# Minibinder variants against a bacterial DUF2190 family protein

The target is a DUF2190 family protein from bacteria.

Target sequence: MGRQIGEQLAGRSILRLPVAKGTKLVDGDIVALNAEGYAVQASKAADLVAAGAAQEHADNTAGENGDCYVRVQRGVFVLKNEGDIKETDLLKPCYFAGPDSVTLTADGSSVAGKVFAVEGDVVAVDMF

Starting binder: DEEEYEEFREELRQYRRRMARFFRRYLEYRKKKGGGKGNKKKMRKVRRFFLRVLIVNLEQVARDYHRYAREEELEEIEEELEEELEEEEEEDD

Predicted starting complex, target first:
């Protein structure tokens, strides 16, 4: 039997991501990476990669891509249910319908994460 | 080591604060949609939902640090969040 091979991964739930030009993020925004690999606020848009929740303010409205960074917390987060996600959809991918809402409809959007749990008009979305 | 333990505890508290902020946003969302008298039962279910999600996050952090969080530690953080959520509900009235 092997020994536990692990190191203290302090901050493993925390990502430091370069921010897209013209972007402002505030604490609690759901963050995704755009096709160029820069952090933006989540939205109903194609080619985003979900990252997590912003842990601080980051204002790159006057800068170029990557002129500043934002700390983003990975986790299971509570987003608004567009109305179509039910408990029977557990573990299915869900997609951004807005900056803080999700749907099962993939058209024109990107994966937000997996459905972890549902309680009426809110959904727990696994973004680990 | 004691520094790593404090970092671990702080990361757990960051999730508590995150959940409280999500709950506050949910309450603001509900105010815009209007609430009725039947909302207290639904609100209790939603509050329990947020508490359950908190625990999921705390357990994942404990695994990432290669530690088992003590049940008392998770319960303490859960109780702190429960109190915050109840206060947010009362202030929303």
């Amino acid at each position: 039997m092997g020994r536990q091979i692990g190191e203290q991964l302090a901050g493993r739930s925390i990502l430091r991501l370069p921010v897209a030009k013209g972007t402002k993020l505030v604490d609690g925004d759901i963050v995704a990476l755009n096709a160029e690999g820069y952090a933006v606020q989540a939205s109903k848009a194609a080619d985003l990669v979900a990252a997590g929740a912003a842990q601080e303010h980051a204002d790159n409205t006057a800068g170029e891509n990557g002129d500043c960074y934002v700390r983003v917390q990975r986790g299971v987060f509570v987003l608004k249910n567009e109305g179509d996600i039910k408990e029977t959809d557990l573990l299915k991918p869900c997609y951004f319908a807005g900056p803080d809402s999700v749907t099962l409809t993939a058209d024109g959007s990107s994966v937000a994460g997996k459905v972890f749990a549902v309680e009426g008009d809110v959904v727990a979305v696994d973004m680990f | 080591d004691e520094e790593e333990y404090e970092e671990f505890r702080e990361e757990l508290r960051q999730y508590r604060r995150r959940m409280a902020r999500f709950f506050r946003r949910y309450l603001e969302y509900r105010k815009k949609k209007g609430g009725g008298k039947g909302n207290k039962k639904k609100m209790r279910k939603v509050r329990r939902f947020f508490l359950r999600v908190l625990i999921v996050n705390l357990e994942q952090v404990a695994r990432d640090y290669h530690r088992y969080a003590r049940e008392e530690e998770l319960e303490e953080i859960e109780e702190e969040l429960e109190e915050e959520l109840e206060e947010e509900e009362e202030e929303d009235d």

All structures and binding effects described here are computed predictions, not measurements.

## 1. What happens when binder valine 53 is changed to alanine?

Result: The variant ranks lower than the starting design, which remains the baseline. Val53, on the binder's second helix, rests against target strand residues Val76 and Val78. Alanine is two methyl groups smaller and only grazes them, so looser hydrophobic packing is the likely cost. A new salt bridge from binder Lys45 to target Glu119 does not compensate.

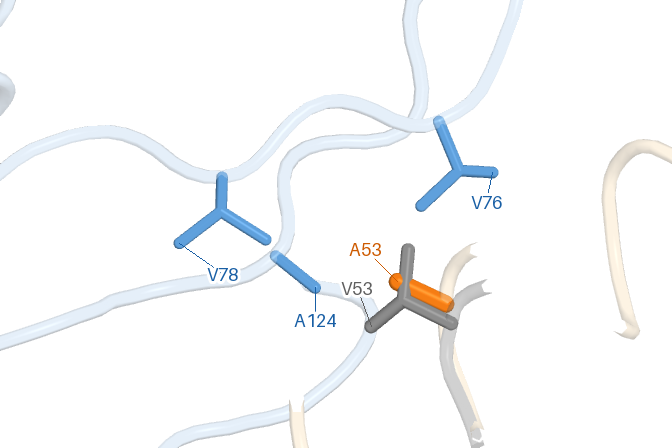
Binder valine 53 to alanine, with the old side chain in gray, the new one in orange, and target Val76, Val78 and Ala124 in blue. These views use one predicted model apiece and draw its polar contacts as dashes; the description keeps to bonds found in a majority of the models.

## 2. How does the binder fare with arginine 18 to asparagine?

Result: It is a poorer predicted binder, and the baseline stands. From the first helix, Arg18 forms a salt bridge with target Asp27, lies against Ala53 and Phe77, and hydrogen-bonds to the Ala54 backbone. Asparagine trades all of this for hydrogen bonds to target Gln55 and Gln73. The site appears to suit arginine's long reach, which combines packing with polar contacts.

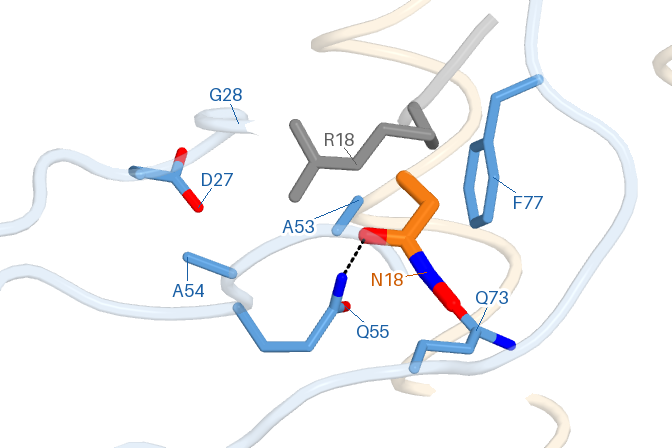
Binder arginine 18 to asparagine, with target Asp27, Ala53, Ala54, Gln55, Gln73 and Phe77.

## 3. What comes of pairing phenylalanine 22 to lysine with histidine 66 to glutamate?

Result: The pair ranks lower and is dropped. On the binder's first helix, Phe22 meets target Ile30 and Phe77, whereas lysine lies against target Val78 and hydrogen-bonds to its backbone. Binder loop residue 66 loses its contact with target Glu7, and the binder shifts, rearranging several hydrogen bonds. Placing a charge among hydrophobic residues may be costly, but the two mutations' effects cannot be separated.

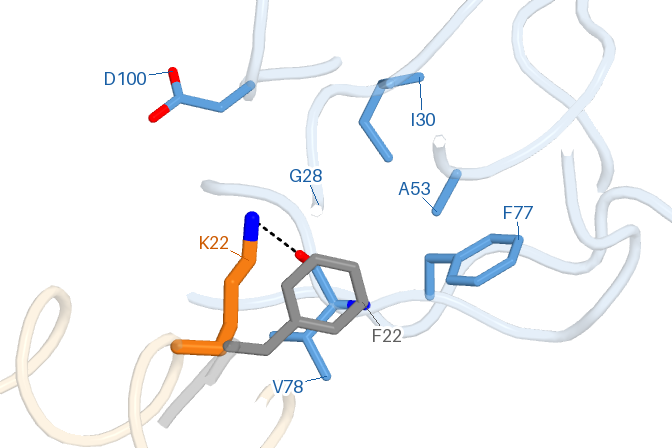
Binder phenylalanine 22 to lysine, with target Ile30, Phe77 and Val78.

## 4. What do tyrosine 26 to lysine and asparagine 57 to lysine do together?

Result: They give a far poorer predicted binder, and neither is kept. In the baseline, binder Tyr26 on the first helix touches target Asp121 and Val122 and hydrogen-bonds to Asp121. Binder Asn57, on the second, sits against target Val76 and bonds to its backbone, a job well suited to a short amide. The variant cannot be placed reliably on the target, so its contacts are unknown, and either mutation could be responsible.

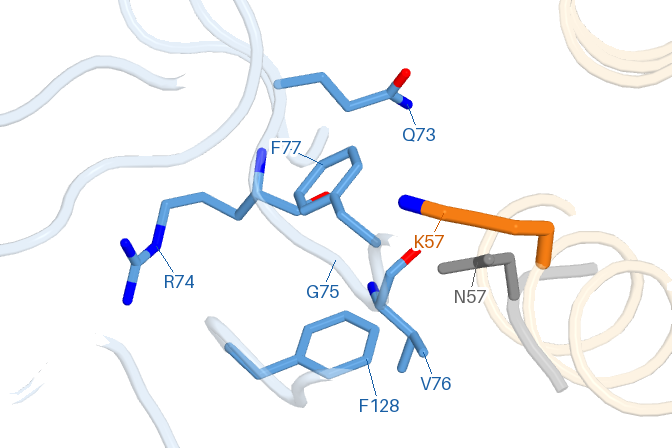
Binder asparagine 57 to lysine, with target Gly75, Val76 and Phe77.

## 5. How does arginine 25 to tyrosine combine with tyrosine 29 to glutamate?

Result: This variant ranks far lower, leaving the baseline unchanged. On the binder's first helix, Arg25 hydrogen-bonds to the backbones of target Asp27 and Gly28, while binder Tyr29 leans on target Lys80. The new Tyr25 engages Lys80 instead, and the glutamate finds no lasting partner. The binder shifts, and its Arg18 and Phe22 both leave target Phe77. Losing the backbone bonds may contribute, though neither mutation is tested alone.

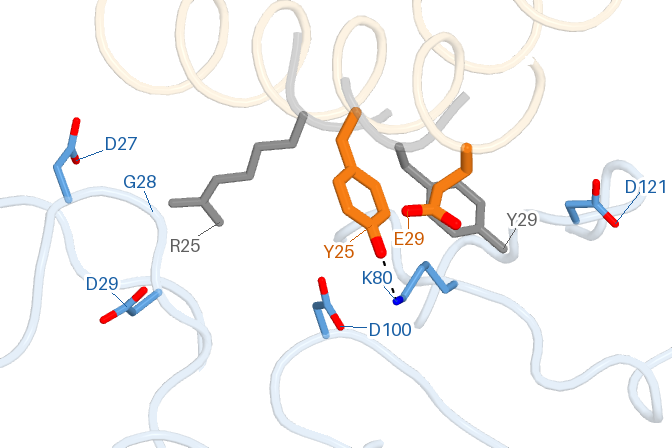
Binder arginine 25 to tyrosine and tyrosine 29 to glutamate, with target Asp27, Gly28 and Lys80.

## 6. What is the effect of arginine 67 to leucine?

Result: The ranking is about the same, and the baseline keeps arginine. This binder loop residue only brushes target Gln8, and leucine makes no consistent contact, so the position probably contributes little. A hydrogen bond from binder Gln14 to target Gln55 also disappears without evident cost.

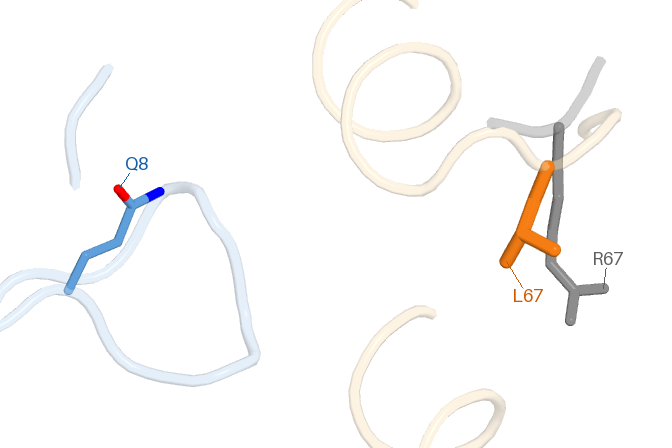
Binder arginine 67 to leucine, with target Gln8.

## 7. Where does phenylalanine 50 to glutamate leave the binder?

Result: It is a far poorer predicted binder, so phenylalanine stays. Phe50, on the second helix, presses against target Val78. With glutamate there is no dependable model of the complex to inspect. A plausible reason is that a carboxylate, which prefers water, cannot replace an aromatic ring against a hydrophobic strand residue.

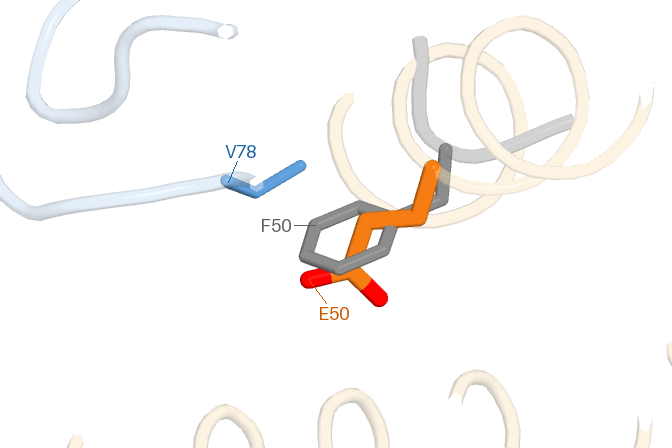
Binder phenylalanine 50 to glutamate, with target Val78.

## 8. What follows from glutamate 11 to glutamine?

Result: Predicted binding is essentially unchanged, and the mutation is not adopted. Glu11, on the binder's first helix, hydrogen-bonds to target Ser13. Glutamine instead touches target Ile14 and bonds to Gln55, while binder Arg18 and Arg21 pick up contacts. The two polar arrangements seem about equivalent, suggesting that the negative charge is dispensable.

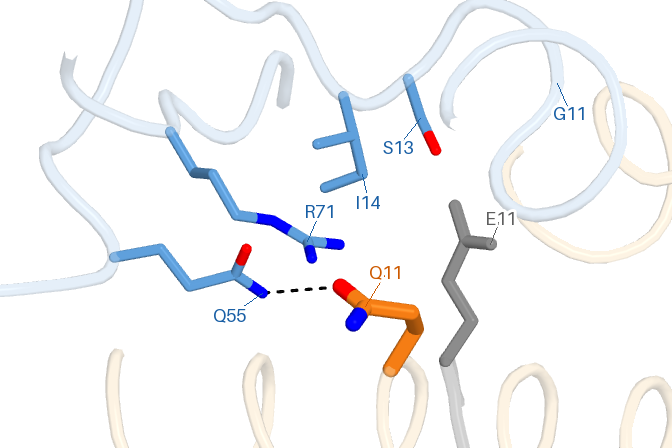
Binder glutamate 11 to glutamine, with target Ser13, Ile14 and Gln55.

## 9. How does the binder fare with phenylalanine 22 to isoleucine?

Result: The variant is a better predicted binder and becomes the baseline. This first-helix position moves its packing from target Ile30 and Phe77 to Phe77 and Val78, and binder Lys45 gains a contact with target Glu119. A compact, branched hydrophobic side chain may fit this strand surface better than a flat ring. Lysine also reaches Val78 in variant 3, so the nonpolar character of the contact may matter.

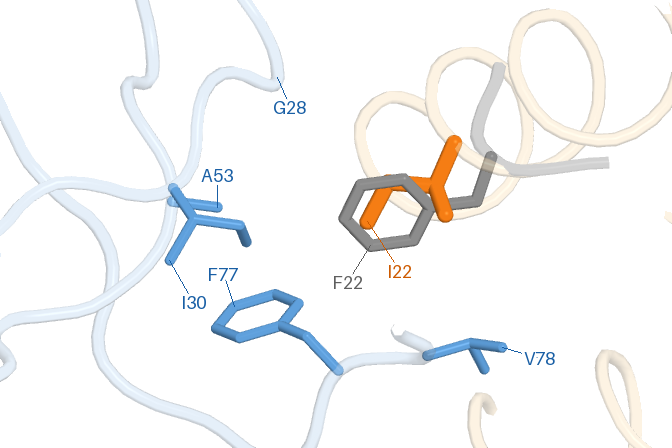
Binder phenylalanine 22 to isoleucine, with target Ile30, Phe77 and Val78.

## 10. What do tyrosine 15 to tryptophan and tyrosine 29 to tryptophan do together?

Result: The pair ranks higher, and both first-helix mutations join Ile22 in the baseline. Binder Trp15 keeps tyrosine's contacts with target Gln73 and Phe77 and adds Gly75, but gives up those with Ser13 and Arg74, hydrogen bonds included. Binder Trp29 still lies on target Lys80 and now reaches Asp121.

Elsewhere, binder Asp64 replaces Glu11 as a partner for target Ser13, and binder Arg18 loses its salt bridge to target Asp27. Packing by the broader rings may outweigh the polar losses, but neither tryptophan can be credited alone.

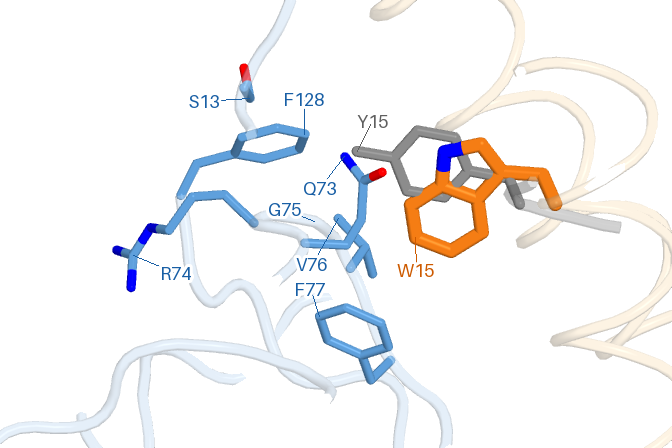
Binder tyrosine 15 to tryptophan, with target Ser13, Gln73, Arg74, Gly75 and Phe77.

## 11. What is the effect of glutamine 14 to tryptophan?

Result: A better predicted binder emerges and is carried forward as the baseline. Gln14, on the binder's first helix, offers only a hydrogen bond to target Gln55. Tryptophan spreads across target Ala53, Gln55 and Gln73 and hydrogen-bonds to Asp27. Its indole probably suits the site by supplying both a wide face and a hydrogen-bond donor. Binder Arg18 also settles against target Gly28, although binder Arg21 and Tyr26 lose polar links to target Asp27 and Asp121, respectively.

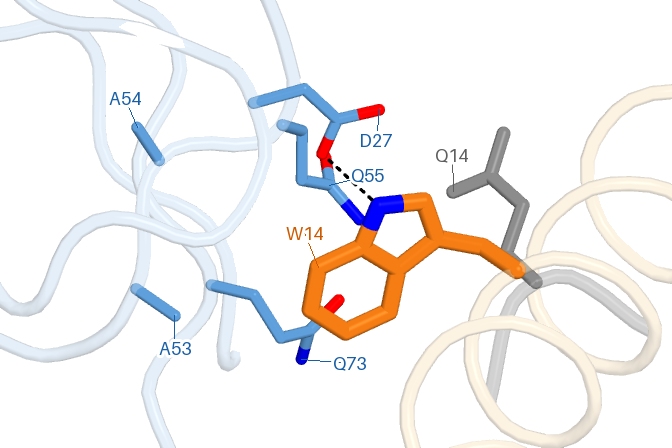
Binder glutamine 14 to tryptophan, with target Asp27, Ala53, Gln55 and Gln73.

## 12. What happens when binder tryptophan 29 is changed to aspartate?

Result: The variant ranks about level with the baseline, which retains Trp29. The ring's packing against target Lys80 and Asp121 gives way to a salt bridge with Lys80. Charge pairing apparently substitutes for the lost surface, so this first-helix position does not seem to require an aromatic residue.

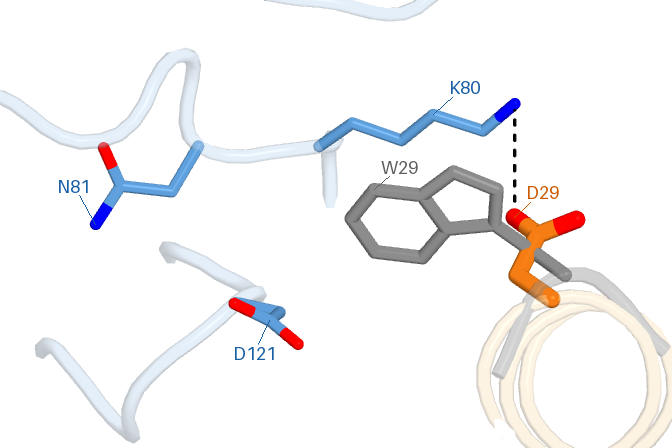
Binder tryptophan 29 to aspartate, with target Lys80, Asn81 and Asp121.

## 13. How does aspartate 1 to glutamate combine with valine 53 to phenylalanine?

Result: Together they make a poorer predicted binder and are set aside. The binder's first residue has no lasting target contact in either form. On its second helix, Phe53 keeps target Val76 and reaches Phe116, Ala117 and Ala124, but leaves Val78. Binder Ile22 also loses target Val78, and binder Val56 loses target Phe116. The bulky ring may disturb neighboring packing, though its effect is not isolated.

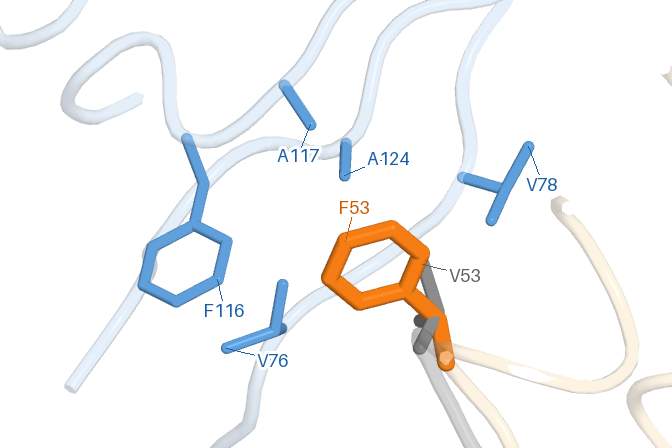
Binder valine 53 to phenylalanine, with target Val76, Val78, Phe116, Ala117 and Ala124.

## 14. Where does arginine 30 to glutamine leave the binder?

Result: It is a comparable predicted binder, so the baseline holds. Arg30, on the first helix, has no regular partner on the target, while glutamine hydrogen-bonds to target loop residue Asp121. Such a bond may bring little because both groups can bond to water instead.

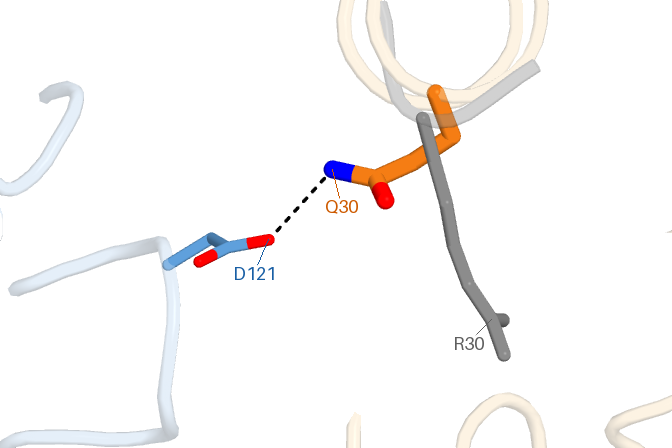
Binder arginine 30 to glutamine, with target Asp121.

## 15. What follows from tyrosine 26 to isoleucine?

Result: The ranking hardly moves, and tyrosine remains in the baseline. On the binder's first helix, Tyr26 rests on target Val122. Isoleucine preserves that contact and adds target Lys80. Binder Arg30 gains a salt bridge with target Asp121, while binder Val56 loses target Val76. These changes may offset one another, and either side chain seems adequate for covering Val122.

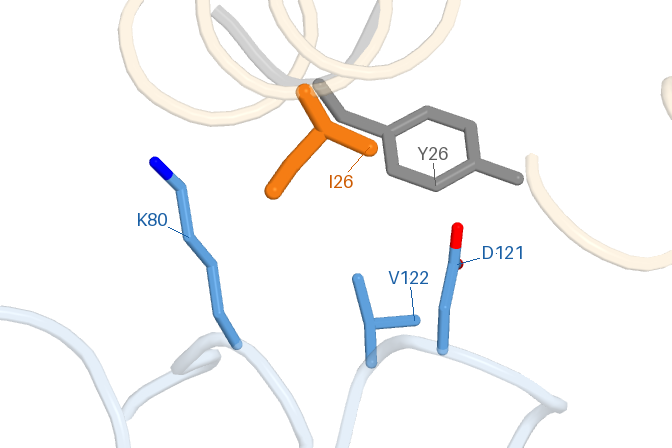
Binder tyrosine 26 to isoleucine, with target Lys80, Asp121 and Val122.

## 16. What comes of pairing phenylalanine 50 to asparagine with tyrosine 65 to tryptophan?

Result: The variant ranks far lower and is discarded. On the binder's second helix, Asn50 scarcely reaches target Val78, which phenylalanine covers. In the binder's loop, Tyr65 only skims target Ile14, whereas tryptophan lies against target Arg12. Binder Glu11, Lys33 and Val56 also lose contacts. The mutations are not separated, but variant 7 makes the loss of the Phe50 ring the likelier cause.

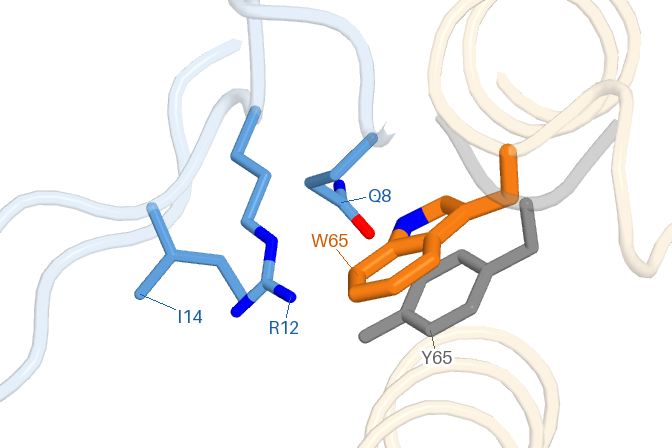
Binder tyrosine 65 to tryptophan, with target Gln8, Arg12 and Ile14.

## Which design ranks highest overall?

Variant 11 is the final baseline and a far better predicted binder than the starting design, with a confidently modeled interface. It carries glutamine 14 to tryptophan, tyrosine 15 to tryptophan, phenylalanine 22 to isoleucine and tyrosine 29 to tryptophan, all on the first helix.

Final binder: DEEEYEEFREELRWWRRRMARIFRRYLEWRKKKGGGKGNKKKMRKVRRFFLRVLIVNLEQVARDYHRYAREEELEEIEEELEEELEEEEEEDD

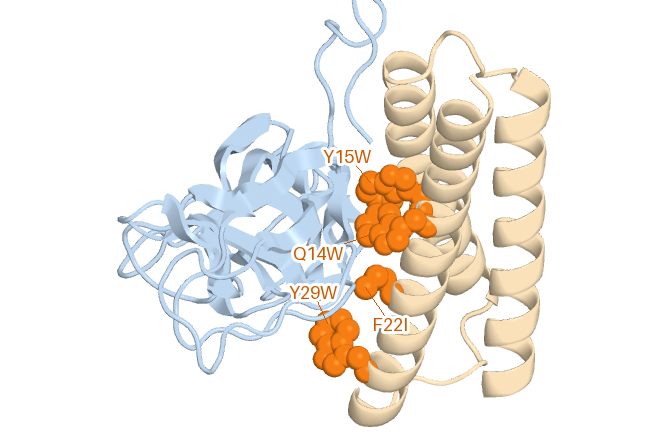
The whole final complex, with the target in pale blue, the binder in pale orange and the side chains that differ from the start as orange spheres.

## What does this target want from a binder?

The predictions favor two helices that cover the target's strands around Val76, Phe77 and Val78 with well-fitted hydrophobic side chains. On the binder, that means phenylalanine at 50, isoleucine at 22 and valine at 53. Binder Phe49 spans target Val78 and the strands around Val118 and Val123, and binder Val56 meets target Val76 and Phe116, though neither is varied. Binder Asn57 adds a hydrogen bond to the target backbone, but is changed only in a pair.

Along the binder's first helix, the predictions favor tryptophan at 14, where it both packs and bonds to target Asp27, and a long arginine at 18. Tryptophans at 15 and 29 rank higher as a pair, although aspartate serves about equally at 29. Position 26 accepts tyrosine or isoleucine, and the mutations at 11, 30 and 67 make little difference.

The predictions argue against glutamate at binder position 50, alanine at 53 and asparagine at 18. With less certainty, because the evidence comes from paired mutations, they also discourage asparagine at 50, a bulky ring at 53, lysine at 22, 26 or 57, and tyrosine in place of Arg25. An added hydrogen bond or salt bridge does not reliably improve predicted binding, especially when hydrophobic packing is lost along the way.